Reshaping a minibinder against a plasmid stabilization protein

The target was a plasmid stabilization protein from Candidatus Wolfebacteria, possibly one domain of it: MAYRVFIERNAEKKFKKTPKEIKKKIIAAAVELKNNPRPLNVRKIGDSENYYRIRIGDYRIIYEIDEKGKKVNIFRIRHWKEAYLNL

The starting design was a helical minibinder of 88 residues: SEENERSNRRMAKDLTNTVEDAEKKGGKKAAKITLMMLIEGFAKVKKEERNYKMARRFDKLLERVENASPDFAKKFLKEFIALAKEAQ

Co-folded model of the target and the binder:
């Protein structure tokens, strides 16, 4: 039973700016999410039942699982430096 | 994993250098202000990620730093780095 994987506009914009080698790893992770939305290397975010994070080097892919709709929504792709790039 | 640890070490080094550079330029008061801005940024990112529990932990640390003497900036920097690693 496969999940449909979507990417929100802001995450897609960030994906386009991401280094090529990291892009390849993000694509591989997204393909895996279709068949397994909770891979072993995932971290559940806080007390949430729906939000998850995958680490790829200096980057984080933040996504939500909609179990009823069988959807995975990638809504953030972020480098850890983004917390303070505007100082 | 080793990649995650290396990434965390790069982050820790960058955060440390940022605060230390501020201290060199403007003393402990500048270091405190810089540290507060860093903590606020991490809290904001965690809220955007829907990680409200972690965001509250950064917000509580920010309040403690704000209410403390600049002389404690190095102690709080260590505490902030530990929390930032946990948040990754």
């Amino acid at each position: 039973m496969a999940y449909r994987v979507f990417i929100e506009r802001n995450a897609e914009k960030k994906f386009k700016k991401t280094p090529k080698e990291i892009k390849k790893k993000i694509i591989a992770a997204a393909v895996e999410l279709k068949n397994n939305p909770r891979p072993l290397n995932v971290r559940k975010i806080g007390d949430s039942e729906n939000y998850y994070r995958i680490r790829i080097g200096d980057y984080r892919i933040i996504y939500e699982i909609d179990e009823k709709g069988k959807k995975v929504n990638i809504f953030r792709i972020r480098h850890w430096k983004e917390a303070y790039l505007n100082l | 994993s080793e990649e995650n640890e290396r990434s965390n070490r790069r982050m820790a080094k960058d955060l440390t250098n940022t605060v230390e550079d501020a201290e060199k330029k403007g003393g402990k008061k500048a270091a405190k202000i810089t540290l507060m801005m860093l903590i606020e940024g991490f809290a904001k990112v965690k809220k955007e990620e829907r990680n409200y529990k972690m965001a509250r932990r950064f917000d509580k640390l920010l309040e403690r730093v704000e209410n403390a003497s600049p002389d404690f900036a190095k102690k709080f920097l260590k505490e902030f780095i530990a929390l930032a690693k946990e948040a990754q």

Everything we say here about structures and outcomes was computed, and none of it was measured.

The site had two faces. The target's strands presented a run of arginines, R53, R55, R60, R76 and R78, along with I62 and F75. Its far end offered the helical residues W80, A83 and Y84, then L87 in a loop. The binder's first helix reached from target G57 and D58 to Y84, and its second from L87 to R78. At each step, a swap was made in the running best and compared with it.

We began in the first helix, where N4F in the binder was expected to lower affinity for the target. N4 had rested against target R55 and hydrogen-bonded to it through the backbone. Phenylalanine kept the packing but lost the bond, and binder D14 came off target W80. A bulky ring probably suited this polar spot poorly.

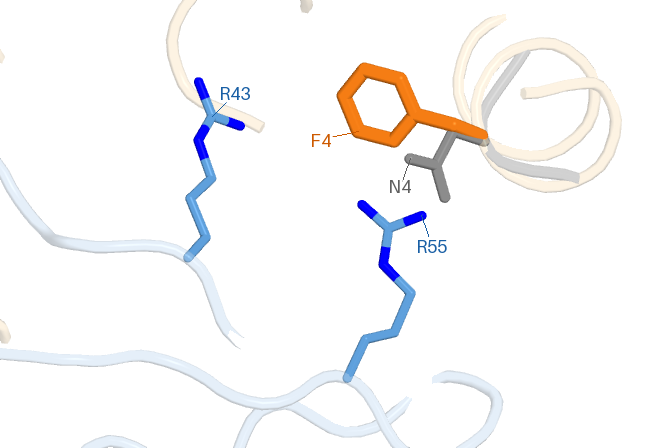
N4F near target R43 and R55, with the old binder laid onto the new pose, the old side chain gray, the new one orange and target residues blue. Dashes in these pictures mark polar contacts in a single prediction; the text goes by what most predictions agree on, which may be fewer bonds.

Given L38Y, in the second helix, the binder was predicted to bind worse. Leucine had touched both Y84 and L87 of the target, whereas tyrosine touched only Y84. Elsewhere, binder E3 traded a hydrogen bond to target G57 for a salt bridge to K25, and binder D14 stopped packing against Y84. Leucine's compact branch seemed to fill this space better.

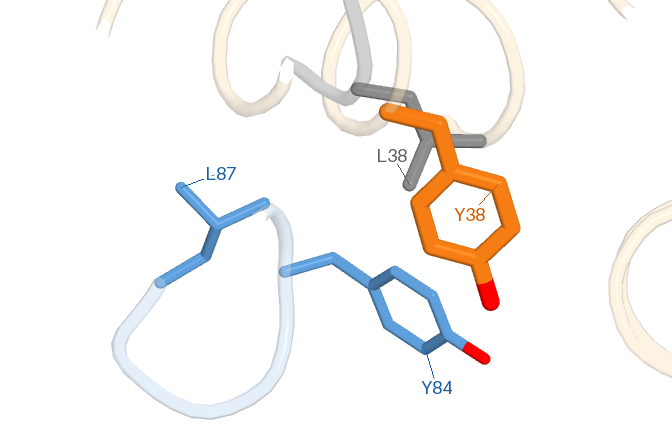
L38Y with target Y84 and L87.

The binder with V45F, further along that helix, was predicted to outbind the running best by a wide margin. Valine had lain against target R78 and A83. Phenylalanine kept both, reached E82 and added a backbone hydrogen bond to R78. Binder E48 also settled against R78, and binder D14 gained a salt bridge to target K81. The ring apparently filled room that valine had left empty, and we carried it forward.

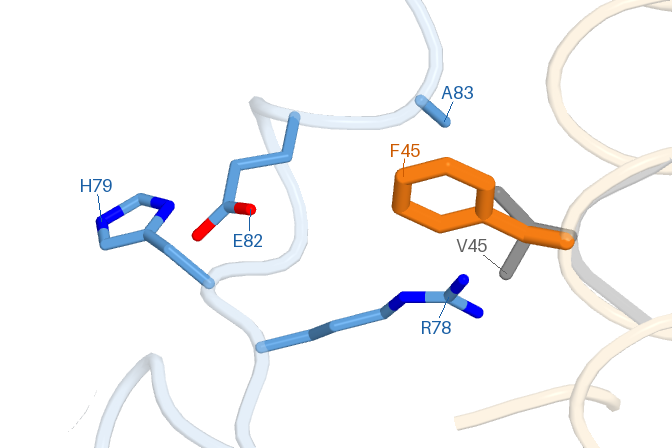
V45F with target R78, H79, E82 and A83.

What D14E did to predicted binding was weaken it. In the first helix, aspartate had packed against target W80 and Y84, hydrogen-bonded to Y84 and paired with K81. Glutamate kept the bond and the salt bridge, but its packing moved from Y84 to K81. With the charge unchanged, the extra length may have been the problem.

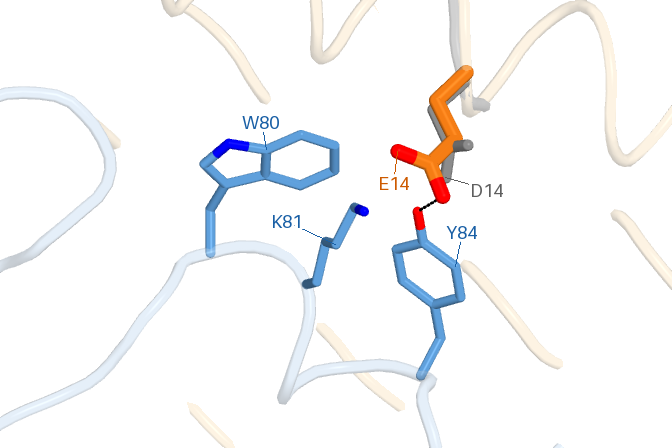
D14E with target W80, K81 and Y84.

Once G41M was made, the modelled binder gripped the target far more loosely. This glycine in the second helix had only grazed target A83. Methionine made real contact there, but the neighboring binder F42 lost its hold on target Y84. A large side chain probably crowded a place where the helix needed to sit close.

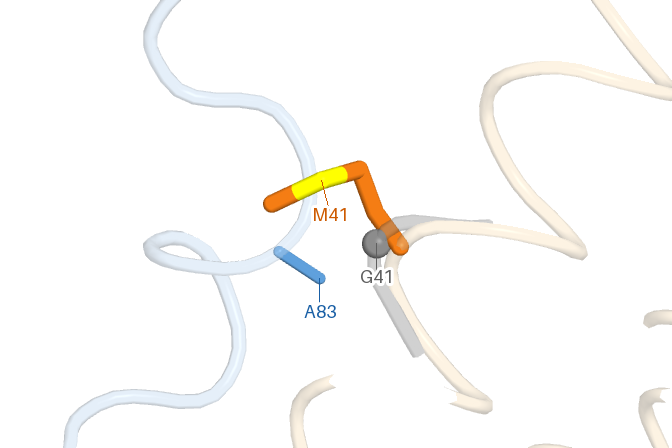
G41M with target A83.

E86Q, in the binder's fourth helix, was expected to leave affinity about intact. Glutamate had made a backbone hydrogen bond with target R43, while glutamine hardly reached that residue. Neither the bond nor the charge seemed to count for much, and we kept E86.

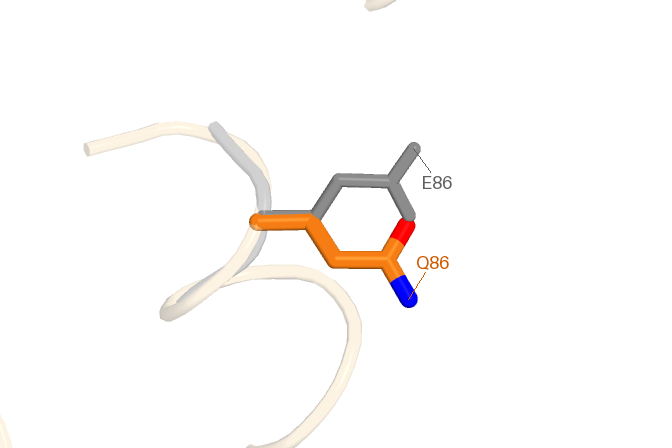
E86Q, with no target residue close enough to be drawn.

Given N4D, the binder was predicted to bind about as well as before. Aspartate, close to asparagine in shape, kept the packing and backbone bond with target R55 and added a salt bridge, while binder Q88 stopped packing against target R60. An exposed ion pair competes with water, which may be why this one bought so little. N4 stayed.

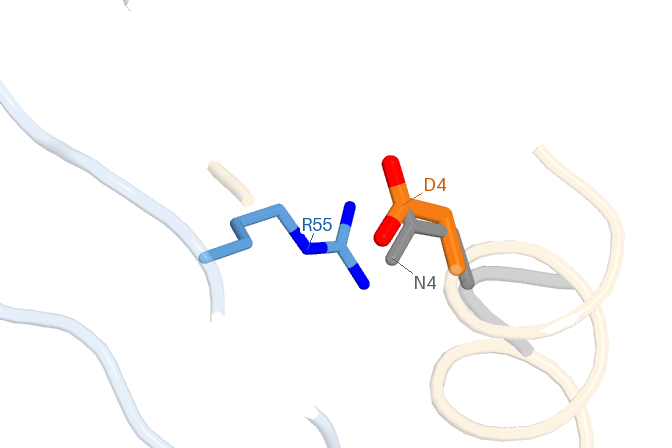
N4D with target R55.

The binder with M37K, in the second helix, was predicted to outbind the running best. Methionine and lysine both lay against target L87, so the contacts did not explain the gain. Lysine can pack with its carbon chain while leaving its charged tip in water, which might suit the edge of an interface. The running best now carried V45F/M37K.

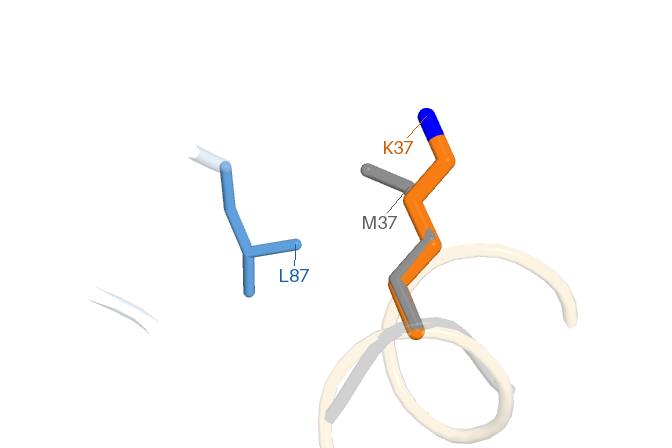
M37K with target L87.

What E49K did to predicted binding was weaken it severely. At the end of the second helix, glutamate had packed against target I62 and formed a salt bridge with R78. With lysine, the complex could not be placed with confidence, so we had no new contacts to read. Repulsion from the nearby arginines was a plausible cause.

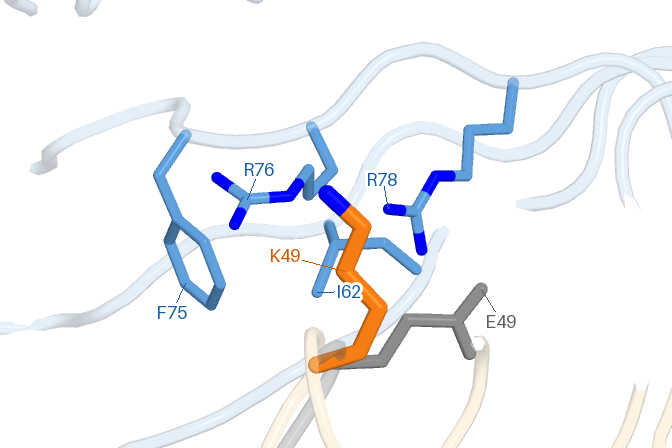
E49K with target I62, F75, R76 and R78, the variant laid onto the earlier design's pose.

Once E49A was made, the binder was also expected to grip far more loosely than the running best. Alanine still touched target I62, but the salt bridge to R78 was gone, as were binder F45's backbone bond and E48's packing with that arginine. Since removing the charge was costly even without reversing it, the acid itself probably anchored this region.

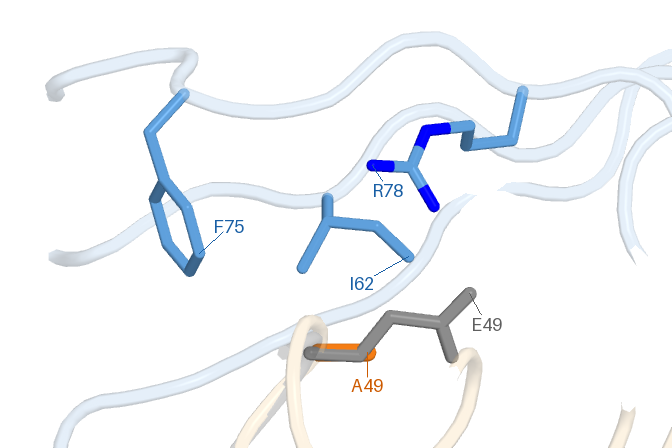
E49A with target I62, F75 and R78.

F42Q, in the middle of the second helix, was expected to lower affinity sharply. Phenylalanine had covered target A83 and Y84. Glutamine stayed against Y84 and even hydrogen-bonded to it, but let go of A83. The binder also lost D14's salt bridge to target K81 and some of its hold on R78. A polar bond seemed a poor exchange for a broad hydrophobic surface.

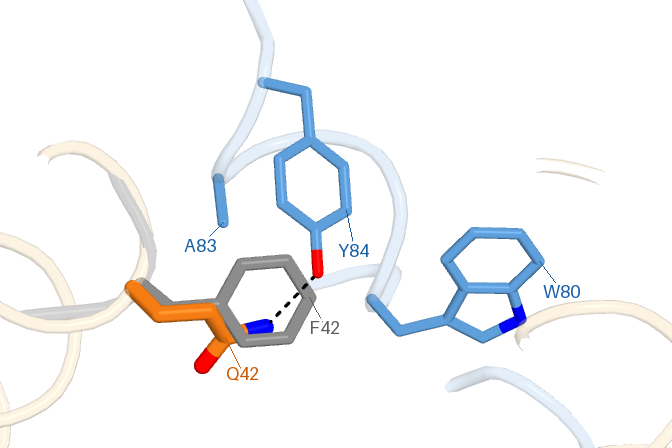
F42Q with target W80, A83 and Y84.

Given F45S, the binder was predicted to bind far worse. Serine touched only target A83, giving up the packing on R78 and E82 and the backbone bond to R78. Binder E48 also stopped packing against R78. Taken with the earlier valine, this suggested that the position needed a side chain large enough to span all three target residues.

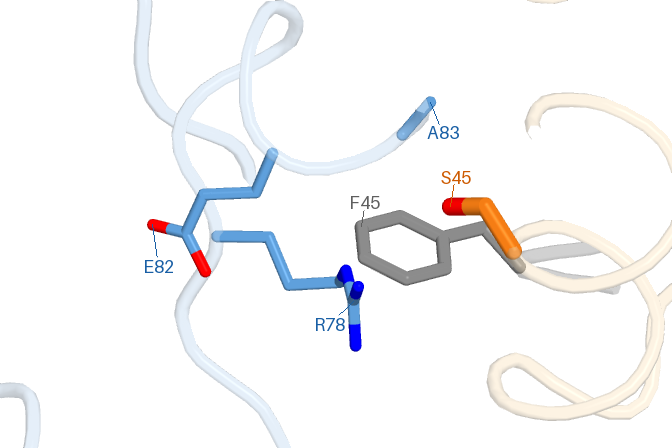
F45S with target R78, E82 and A83.

The binder with K37Y was predicted to underperform the running best. Tyrosine kept lysine's contact with target L87 and reached Y84 as well, so added contact did not mean a better design. The contacts left the loss unexplained, though the ring did remove both a positive charge and a flexible chain.

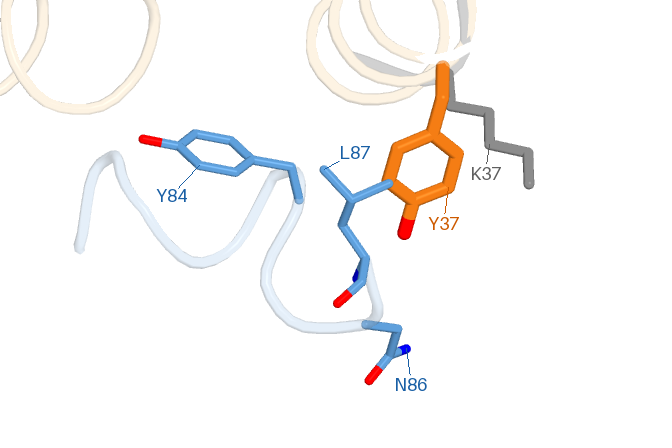
K37Y with target Y84, N86 and L87.

What E48N did to predicted binding was weaken it greatly. Near the end of the second helix, glutamate had lain along target R78 and formed a salt bridge with it. The shorter, neutral asparagine did neither and merely brushed R76. Binder F45 lost its backbone bond to R78, and binder K46 came close to that arginine's like charge. R78 apparently needed both glutamates around it.

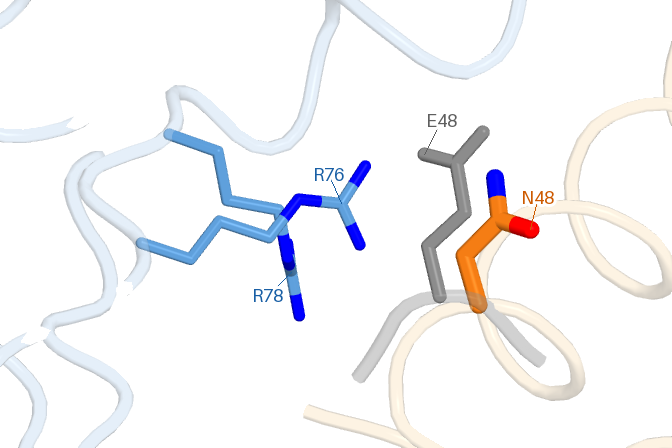
E48N with target R76 and R78.

Once M11V was made, the modelled grip became far looser. Both residues touched target W80, but along the binder's first helix, S7 exchanged its hydrogen bond to the target's G57 backbone for one to R60, and D14 lost its salt bridge to K81. Valine is short, branched and less comfortable in a helix, so it may have met the tryptophan only by shifting its neighbors.

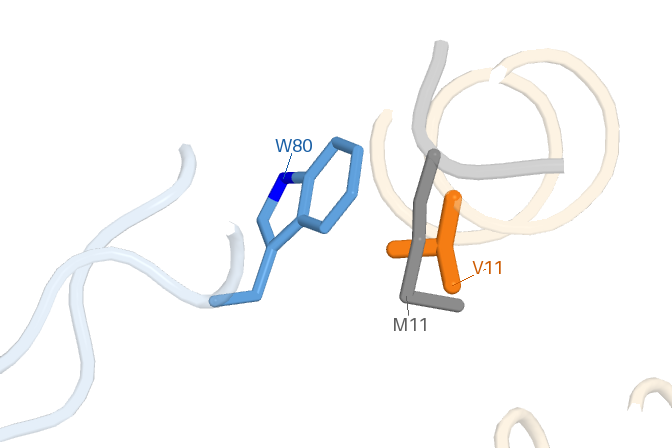
M11V with target W80.

R10K, next door in the binder, was expected to lower affinity. Both side chains formed a salt bridge with target D58, and the only contact lost was binder Q88's packing against target R60. That explained little, although arginine's flat, forked tip can hold a carboxylate in ways that lysine cannot.

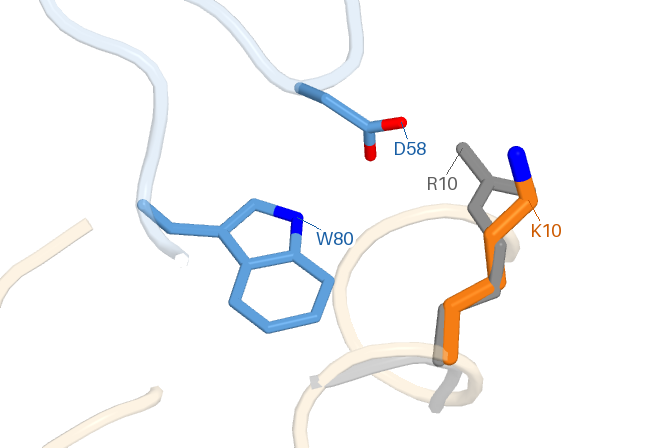
R10K with target D58 and W80.

Given K37E, the binder was predicted to bind far worse. Glutamate lay against target L87 just as lysine had, so again the contacts gave no reason. Lysine had fared better than both uncharged residues, and the acid fared much worse than lysine. That suggested a preference for positive charge here, though we saw no salt bridge to account for it.

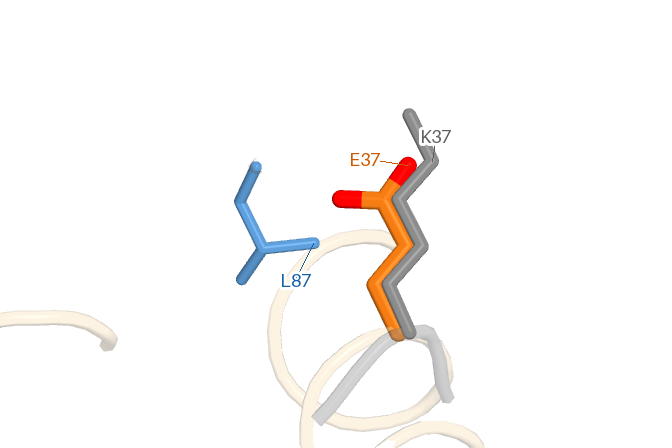
K37E with target L87.

The best design overall carried V45F/M37K. It was predicted to bind far better than the start, with a confidently modelled interface.

Its sequence was: SEENERSNRRMAKDLTNTVEDAEKKGGKKAAKITLMKLIEGFAKFKKEERNYKMARRFDKLLERVENASPDFAKKFLKEFIALAKEAQ

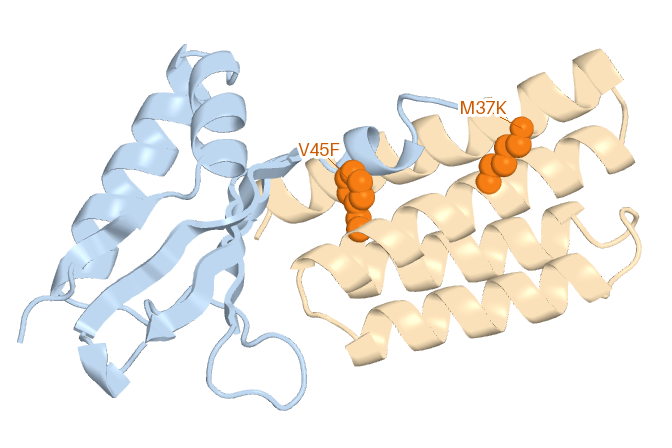
The whole final complex, with the target pale blue, the binder pale orange and the side chains that differ from the start as orange spheres.

So what did this target want? The predictions favored a binder that surrounded target R78, with glutamates at binder positions 48 and 49 and a large aromatic side chain at 45 that also reached target E82 and A83. Beside that, they favored a close hydrophobic fit, with binder F42 over target A83 and Y84, L38 against Y84 and L87, and M11 on W80, while glycine at 41 left room. Around the rim, they favored binder R10 opposite target D58, the short acid D14 by K81 and Y84, and lysine at 37 beside L87. Binder position 4 accepted asparagine or aspartate, and 86 accepted glutamate or glutamine.

They argued against removing either acid from R78, putting small or polar residues into the hydrophobic patch, adding bulk at binder positions 4, 38 or 41, and placing an acid or a tyrosine at 37. Even swaps that kept the charge, at 10 and 14, were predicted to cost affinity, so the shape of a side chain appeared to matter along with its charge.